# Side-chain preferences at an antibody interface with an Enterococcus DUF2187 protein

The surface covered by this antibody Fv consists of an N-terminal loop, neighbouring strands and a helical tyrosine of a DUF2187 domain-containing protein from Enterococcus.

Target sequence: MKKEIILGQKYEVKPERFHRNMVGTAEKITNGGIIFRVESCELCDRETADAHNREITADYADVKQMVGETYFFS

Starting Fv: VH: QITLKESGPTLVKPTQTLTLTCTFSGFSLSEINVGVSWIRQPPGKALEWLALIFSADFKRNNPSLKSRLTVTKDTSKNQVVLTMTNMDPVDTATYYCARFDQETLTLYWGQGTLVTVSS VL: DIQMTQSPSSLSTSVGDRVTITCRASQGINNDVAWYQQKPGKAPKLLIYEASKLQSGVASRFSGSGSGTDFTFTISSLQPEDVATYFCQQAKLMKITFGQGTKLEIK

In silico complex, binder last:
């Protein structure tokens, strides 16, 4: 069952192309998944994020939880 | 077939609290990506968004009115309730509820109810 | 907040004429604009979504275009039943705003 994703909110997400979780803002729901703007990610994923202009598509299953403004990855 | 209907008082005195109920059918707030929005339109004027509520209890109020607005839902009854405090004659408007589709970012409107605020 | 500035505020033209209405968003909204028709005393009805997609059951004389900040709504050949107010809408970040509307009349 798909969880509800609210556009404009921030989520912890593990995109398929990333090694680790990232924090992203949900911007659009499409047939191919949810488009997130990458707010922060771990260094190992920084180059991948930049190569996609800090936008990444993820499936509902890749979304872990809604997060607050102060959530940090290190 | 989706329908929404607004119900409540049509005449309210200044300073009173307005309570409007949106009763809808053809969809449920147990569905994802679907919400209910309240919008108003003063006679002869532009539309003004008031509030939005989703299945996950996510709510968003128009910040210019946020302290005056409360929106709640009863999913089992297919109802959403708007409460607006401290009514003033400038709040005279047709009030609509509408189904909001988060995938298309579109609204499907109820018929609206005119609320007049006067002494 | 993202404001939608709509032009013109009113328009009077003849049956069969091409009608063009524009909206400008104060910030980029990709193609996430909807257009509505509101007849007097009635609730708005969706015509166009995602800038250019025609809603099911809507006549093909209605169309839309644009992306980013500048959007256009077109009626290819005005019909008598098209007398209404038309407005655009955006909902980025779950904050909904509307254009102020264009009142369309027939000469």
């Amino acid at each position: 069952m798909k969880k509800e994703i609210i556009l404009g909110q921030k989520y912890e997400v593990k995109p398929e192309r990333f090694h680790r979780n990232m924090v992203g803002t949900a911007e659009k729901i499409t047939n191919g998944g949810i488009i997130f703007r990458v707010e922060s990610c771990e260094l190992c994923d920084r180059e991948t994020a930049d190569a996609h202009n800090r936008e990444i598509t993820a499936d509902y299953a890749d979304v872990k939880q809604m997060v607050g403004e102060t959530y940090f990855f290190s | 077939q989706i329908t929404l209907k607004e119900s409540g008082p049509t005449l309210v005195k200044p300073t009173q609290t307005l309570t409007l109920t949106c009763t809808f059918s053809g969809f449920s707030l147990s569905e994802i990506n679907v919400g209910v929005s309240w919008i108003r339109q003063p006679p002869g004027k532009a539309l003004e968004w008031l509030a939005l509520i989703f299945s996950a209890d996510f709510k968003r109020n128009n910040p210019s009115l946020k302290s005056r607005l409360t929106v709640t839902k009863d999913t089992s009854k297919n109802q959403v309730v708007l409460t607006m405090t401290n009514m003033d004659p400038v709040d005279t408007a047709t009030y609509y509820c509408a189904r909001f589709d988060q995938e298309t970012l579109t609204l499907y409107w109820g018929q609206g109810t005119l609320v007049t605020v006067s002494s | 907040d993202i404001q939608m500035t709509q032009s013109p505020s009113s328009l009077s033209t003849s049956v069969g004429d091409r009608v063009t209405i524009t909206c400008r968003a104060s910030q980029g909204i990709n193609n996430d604009v909807a257009w509505y028709q509101q007849k007097p005393g009635k609730a708005p009805k969706l015509l166009i979504y995602e800038a250019s997609k025609l809603q099911s059951g809507v006549a093909s004389r209605f169309s839309g275009s644009g992306s980013g900040t500048d959007f256009t709504f077109t009626i290819s050949s005005l019909q008598p039943e098209d007398v209404a107010t038309y407005f655009c809408q955006q909902a980025k970040l779950m904050k909904i705003t509307f254009g102020q509307g264009t009142k369309l009349e027939i000469k």

Binder residues carry the label HC (heavy chain) or LC (light chain), and unlabelled residues belong to the target. Numbering is sequential along each chain and follows no antibody scheme. All structures and outcomes are model predictions, untested by experiment. Each round mutates the reference, meaning the best design so far.

## The heavy-chain loops and their surroundings

Round 1 changes HC I to S at position 32 and HC G to A at position 35. The isoleucine rests against K2, E4 and Y60, while the glycine has no stable contact. The variant scores below the reference. Neither new residue engages the target, the pose shifts, and HC N33 loses its hydrogen bond to Y60. Lost nonpolar packing is a plausible cause, though the alanine may contribute.

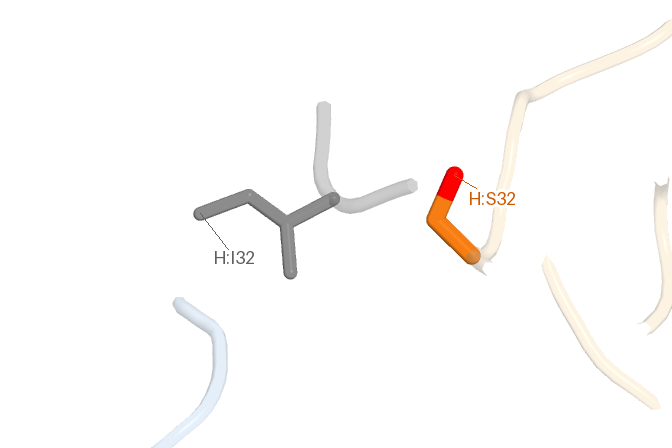
HC I to S at position 32, with the old binder laid onto the new pose, the old side chain gray and the new orange; target residues, elsewhere blue, are too distant to draw. Only one of the repeated predictions is pictured each time, with dashes for its possible hydrogen bonds; the text goes by what most predictions agree on, which may be fewer bonds.

Round 2 pairs HC A to N at position 56, whose backbone bonds to E4, with LC M to L at position 94, which lies against L7. Predicted binding is essentially unchanged. Both contacts persist, presumably because a backbone bond needs no particular side chain and leucine resembles methionine.

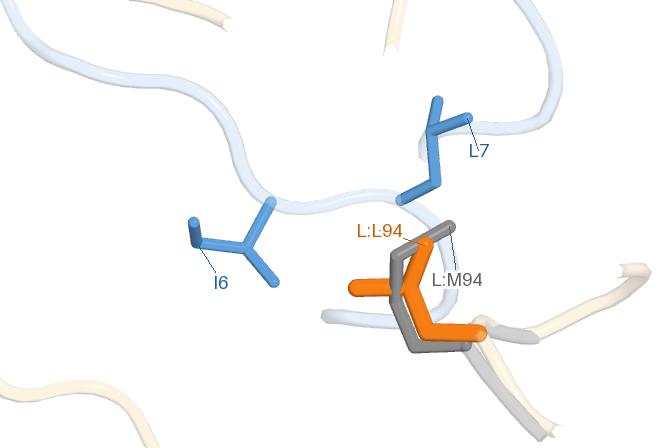
LC M to L at position 94, beside target I6 and L7.

In round 3, HC F to H at position 58 accompanies HC E to I at position 103. The phenylalanine covers I6 and Q9, and the glutamate leans on I29. The variant scores about level with the reference. HC H58 meets I6 and M66, and HC I103 retains I29, suggesting that both preserve enough packing.

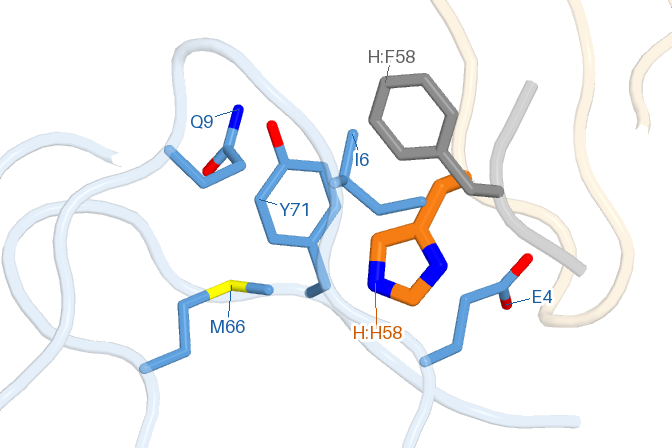
HC F to H at position 58, among target E4, I6, Q9, M66 and Y71.

Round 4 introduces HC V to K at position 34 and HC Q to F at position 102. The valine only grazes E4, whereas the glutamine hydrogen-bonds to the backbone of I5 and L7 and contacts L7 and I29. Predicted binding is far weaker, and no reliable pose emerges. Phenylalanine cannot supply those hydrogen bonds, but the lysine could also be disruptive.

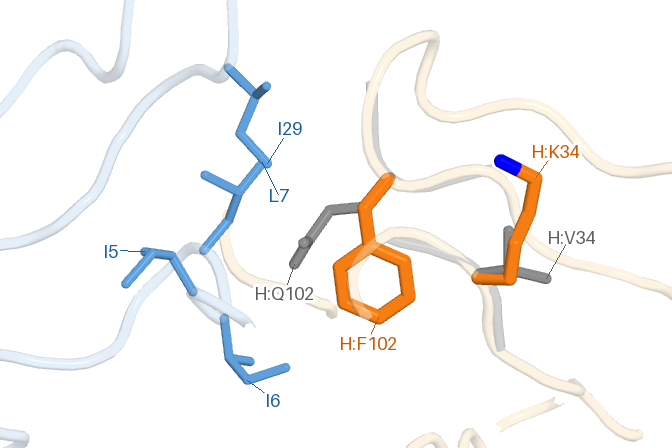
HC Q to F at position 102 and V to K at position 34, laid onto the earlier pose beside target I5, I6, L7 and I29.

Round 5 tests HC I to R at position 32, at the K2, E4 and Y60 patch, with HC E to Y at position 103, which touches I29. The pair underperforms in silico. HC R32 keeps K2 and Y60 and bonds to the K3 backbone, while HC Y103 adds packing with T30 and hydrogen bonds to N31. These added contacts do not explain the decline.

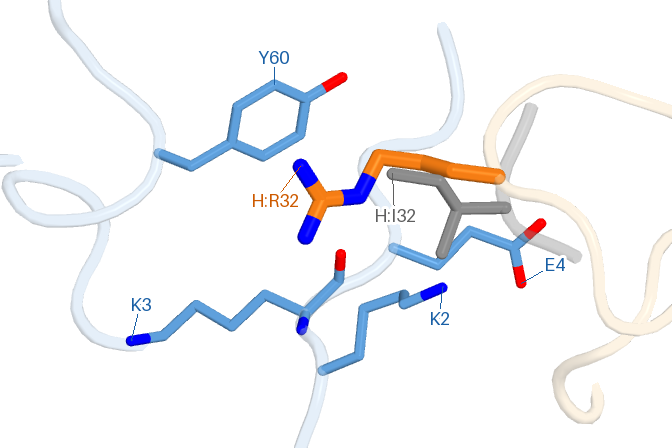
HC I to R at position 32, near target K2, K3, E4 and Y60.

Round 6 combines HC N to D at position 33 with HC F to I at position 58. The asparagine bonds to Y60 and, through its backbone, to E4; the phenylalanine covers I6 and Q9. The variant is far inferior by the score and cannot be placed confidently. A carboxylate near E4 may be repelled, and isoleucine may fit less well than a flat ring.

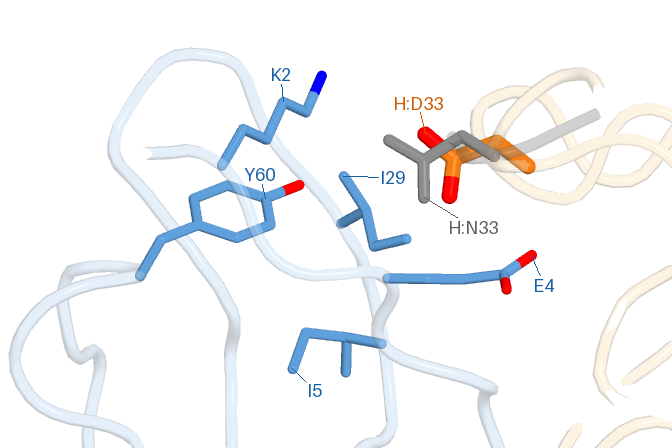
HC N to D at position 33, with target K2, E4, I5, I29 and Y60.

Round 7 alters the same contacts through HC N to R at position 33 and HC F to T at position 58. This is predicted to impair binding severely, again leaving no dependable pose. Since both charges fare badly, losing the small amide, the ring or both seems a likelier explanation than charge alone.

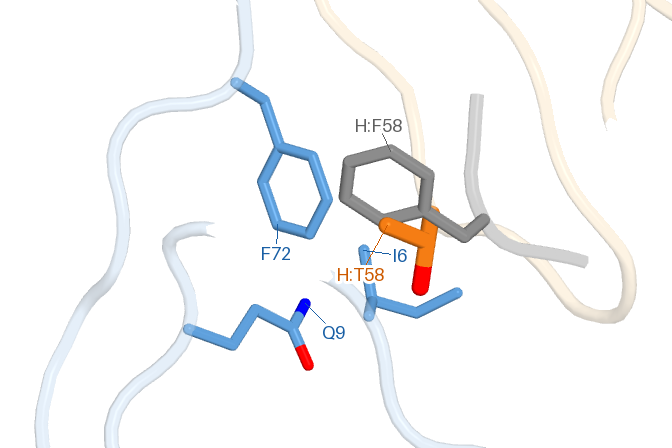
HC F to T at position 58, near target I6, Q9 and F72.

Round 8 makes HC S to K at position 55, where serine brushes E4, and HC E to I at position 103, against I29. The variant outperforms the reference in silico and replaces it. HC K55 lies along E4 and bonds to it through its own backbone, while HC I103 keeps I29. Because the isoleucine also appears in the neutral round 3, the lysine is the likelier contributor, perhaps helped by its complementary charge.

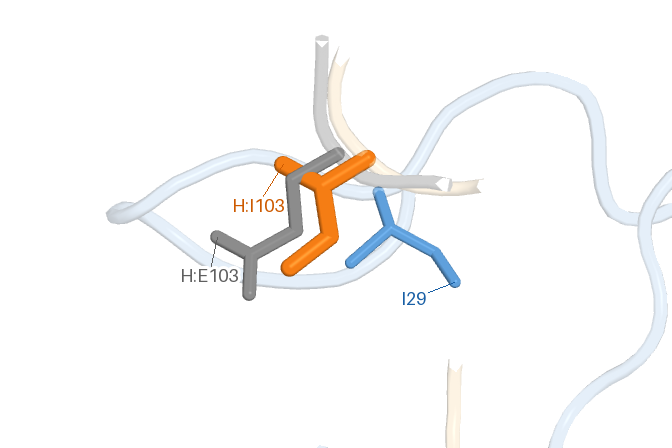
HC E to I at position 103, beside target I29.

## CDR-L3 and the edge of CDR-H2

Round 9 joins HC R to N at position 60, which has no stable contact, with LC L to G at position 93, which rests on G8. Predicted binding is stronger, and both mutations enter the reference. HC N60 reaches F72 and F73, while LC G93 only skims L7 and G8, and HC F58 loses Q9. The new packing may outweigh these losses, although neither mutation is isolated.

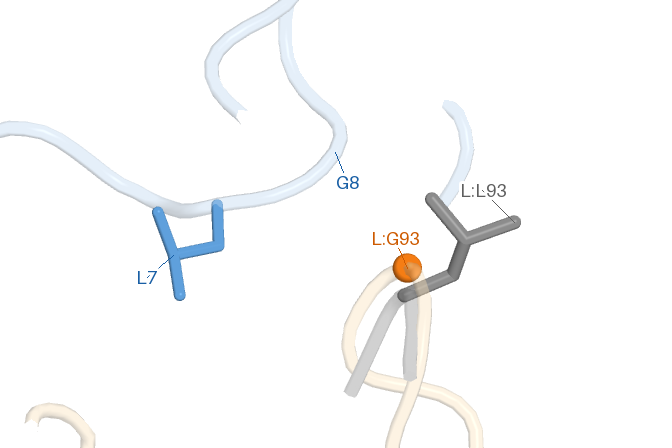
LC L to G at position 93, by target L7 and G8.

Round 10 applies LC G to L at position 93 and LC M to G at position 94. Beforehand, the glycine skims L7 and G8, and the methionine contacts L7. The variant is superior by the score and becomes the reference. In a shifted pose, LC L93 meets G8 and E27, LC G94 hardly reaches L7, HC F58 regains Q9, and HC I103 leaves I29. Glycine may give the loop room to seat the neighbouring leucine against the strands.

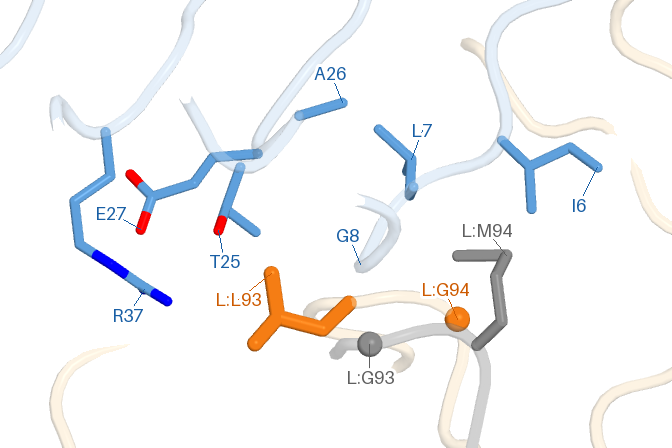
LC G to L at position 93 and M to G at position 94, with target residues including L7, G8 and E27.

## CDR-H1 and CDR-H2 around E4 and Y60

Round 11 makes HC K to S at position 55 and HC A to N at position 56. Both old residues bond to E4 through their backbones, and the lysine also packs against it. The result scores below the reference. Both new residues still hydrogen-bond to E4, but the packing is gone. As HC N56 is tolerated in round 2, removing the lysine is the probable cost.

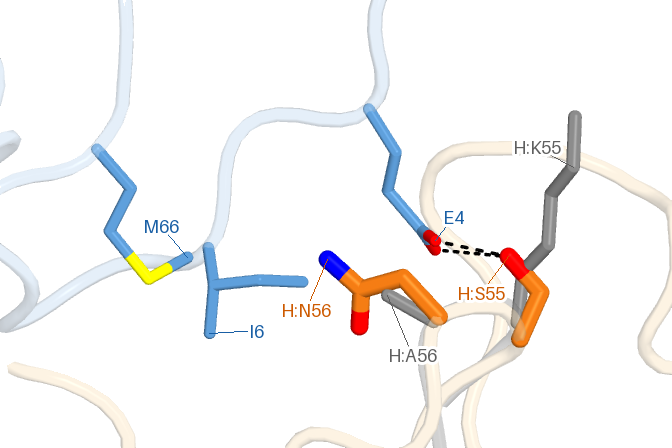
HC A to N at position 56 and K to S at position 55, near target E4, I6 and M66.

Round 12 couples HC E to K at position 31, which grazes E4, with HC N to Y at position 33, which now touches I29 and bonds to Y60. The variant underperforms by a wide margin in silico. HC K31 makes no lasting contact, while HC Y33 contacts I29 and Y60 and keeps the hydrogen bond. The contacts leave the drop unexplained, though tyrosine's bulk may be hard to accommodate.

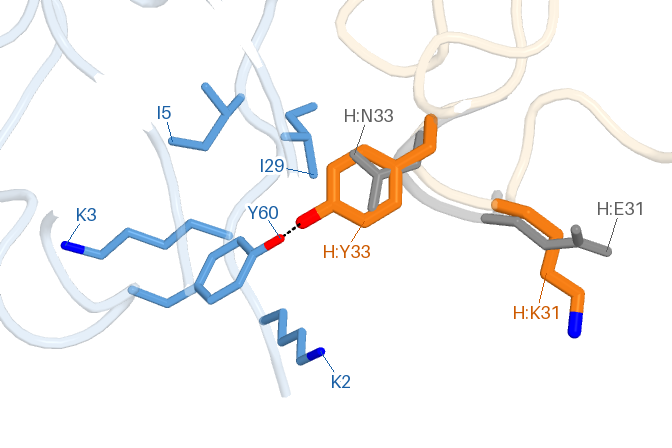
HC N to Y at position 33 and E to K at position 31, with target K2, K3, I5, I29 and Y60.

Round 13 brings HC I to V at position 32, currently against K2 and E4, and HC F to M at position 54, against I6. These mutations are predicted to impair binding. HC V32 retains only E4, HC M54 loses I6, and the bond from HC N33 to Y60 disappears. Reduced nonpolar coverage of the target loop, at either position, is a reasonable explanation.

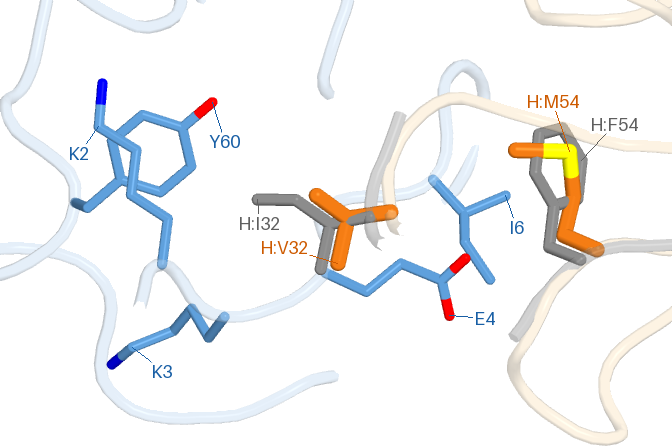
HC I to V at position 32 and F to M at position 54, with target K2, K3, E4, I6 and Y60.

In round 14, HC N to Y at position 33 alters the partner of I29 and Y60, and HC K to S at position 55 alters a partner of E4. Predicted binding is much weaker. The pose shifts, HC Y33 lies on I5 and I29 without bonding to Y60, and HC S55 keeps only a hydrogen bond to E4. The decline exceeds that of round 11, which shares the serine, pointing to a poorly suited tyrosine.

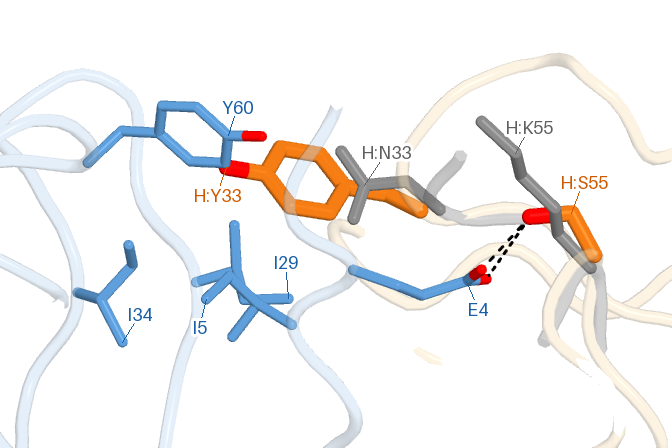
HC N to Y at position 33 and K to S at position 55, among target E4, I5, I29, I34 and Y60.

Round 15 combines HC K to N at position 55, on E4, with HC F to W at position 58, on I6 and Q9. The variant is inferior by the score. HC W58 keeps its packing and adds a hydrogen bond to Q9, but HC N55 scarcely reaches E4. Losing the lysine again seems costly, though a penalty from the larger ring cannot be excluded.

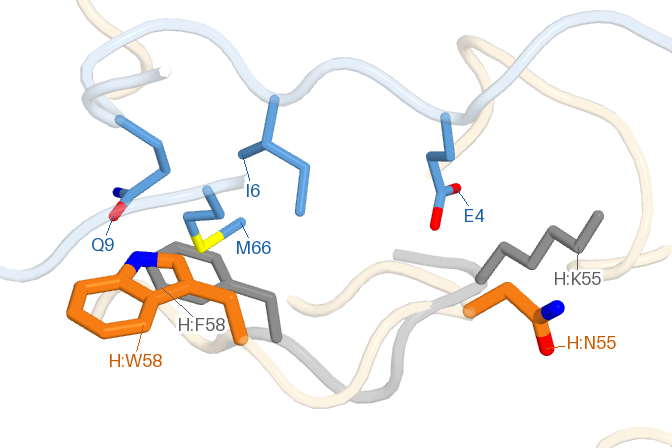
HC F to W at position 58 and K to N at position 55, near target E4, I6, Q9 and M66.

## The light chain at K28 and L7

Round 16 introduces LC D to T at position 32 and LC G to L at position 94. The aspartate forms a salt bridge with K28, and the glycine brushes L7. The variant scores far below the reference. LC T32 has no stable contact, and although LC L94 packs against L7, LC L93 loses E27. Both the missing charge pair and renewed crowding in CDR-L3 may contribute.

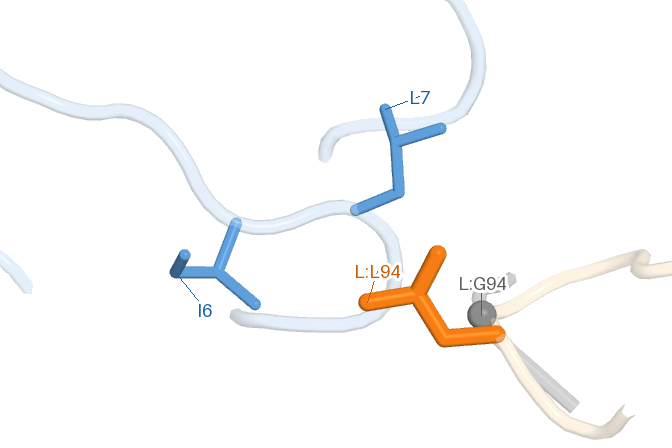
LC G to L at position 94, beside target I6 and L7.

## The interface as a whole

The best design is that of round 10, with far stronger predicted binding than the start. It differs from the start by HC K55, HC N60, HC I103 and LC G94, and its interface is modelled with confidence.

Final Fv: VH: QITLKESGPTLVKPTQTLTLTCTFSGFSLSEINVGVSWIRQPPGKALEWLALIFKADFKNNNPSLKSRLTVTKDTSKNQVVLTMTNMDPVDTATYYCARFDQITLTLYWGQGTLVTVSS VL: DIQMTQSPSSLSTSVGDRVTITCRASQGINNDVAWYQQKPGKAPKLLIYEASKLQSGVASRFSGSGSGTDFTFTISSLQPEDVATYFCQQAKLGKITFGQGTKLEIK

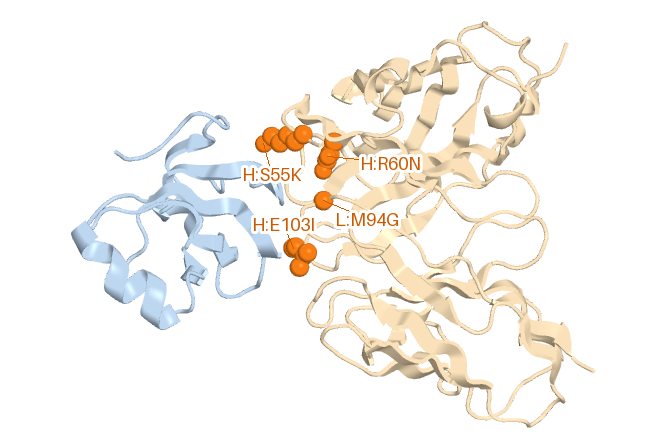
The final complex, with the target pale blue, the binder pale orange and side chains that differ from the start as orange spheres.

Because mutations come in pairs, individual preferences remain inferences. Along the target's N-terminal loop, the predictions favor isoleucine at HC 32 against K2 and E4, lysine at HC 55 on E4, aromatic rings at HC 54 and HC 58 over I6, and glutamine at HC 102 bonding to the backbone of I5 and L7. Beside the loop, they favor a small neutral amide at HC 33 for Y60, an acid at LC 32 for K28, and leucine at LC 93, followed by glycine, against G8 and E27. HC 56, which bonds through its backbone, appears more tolerant.

The predictions disfavor charged or bulky residues at HC 33, smaller ones at HC 32, non-aromatic ones over I6, and removal of HC K55, HC Q102 or LC D32. Extra contacts alone do not ensure stronger predicted binding.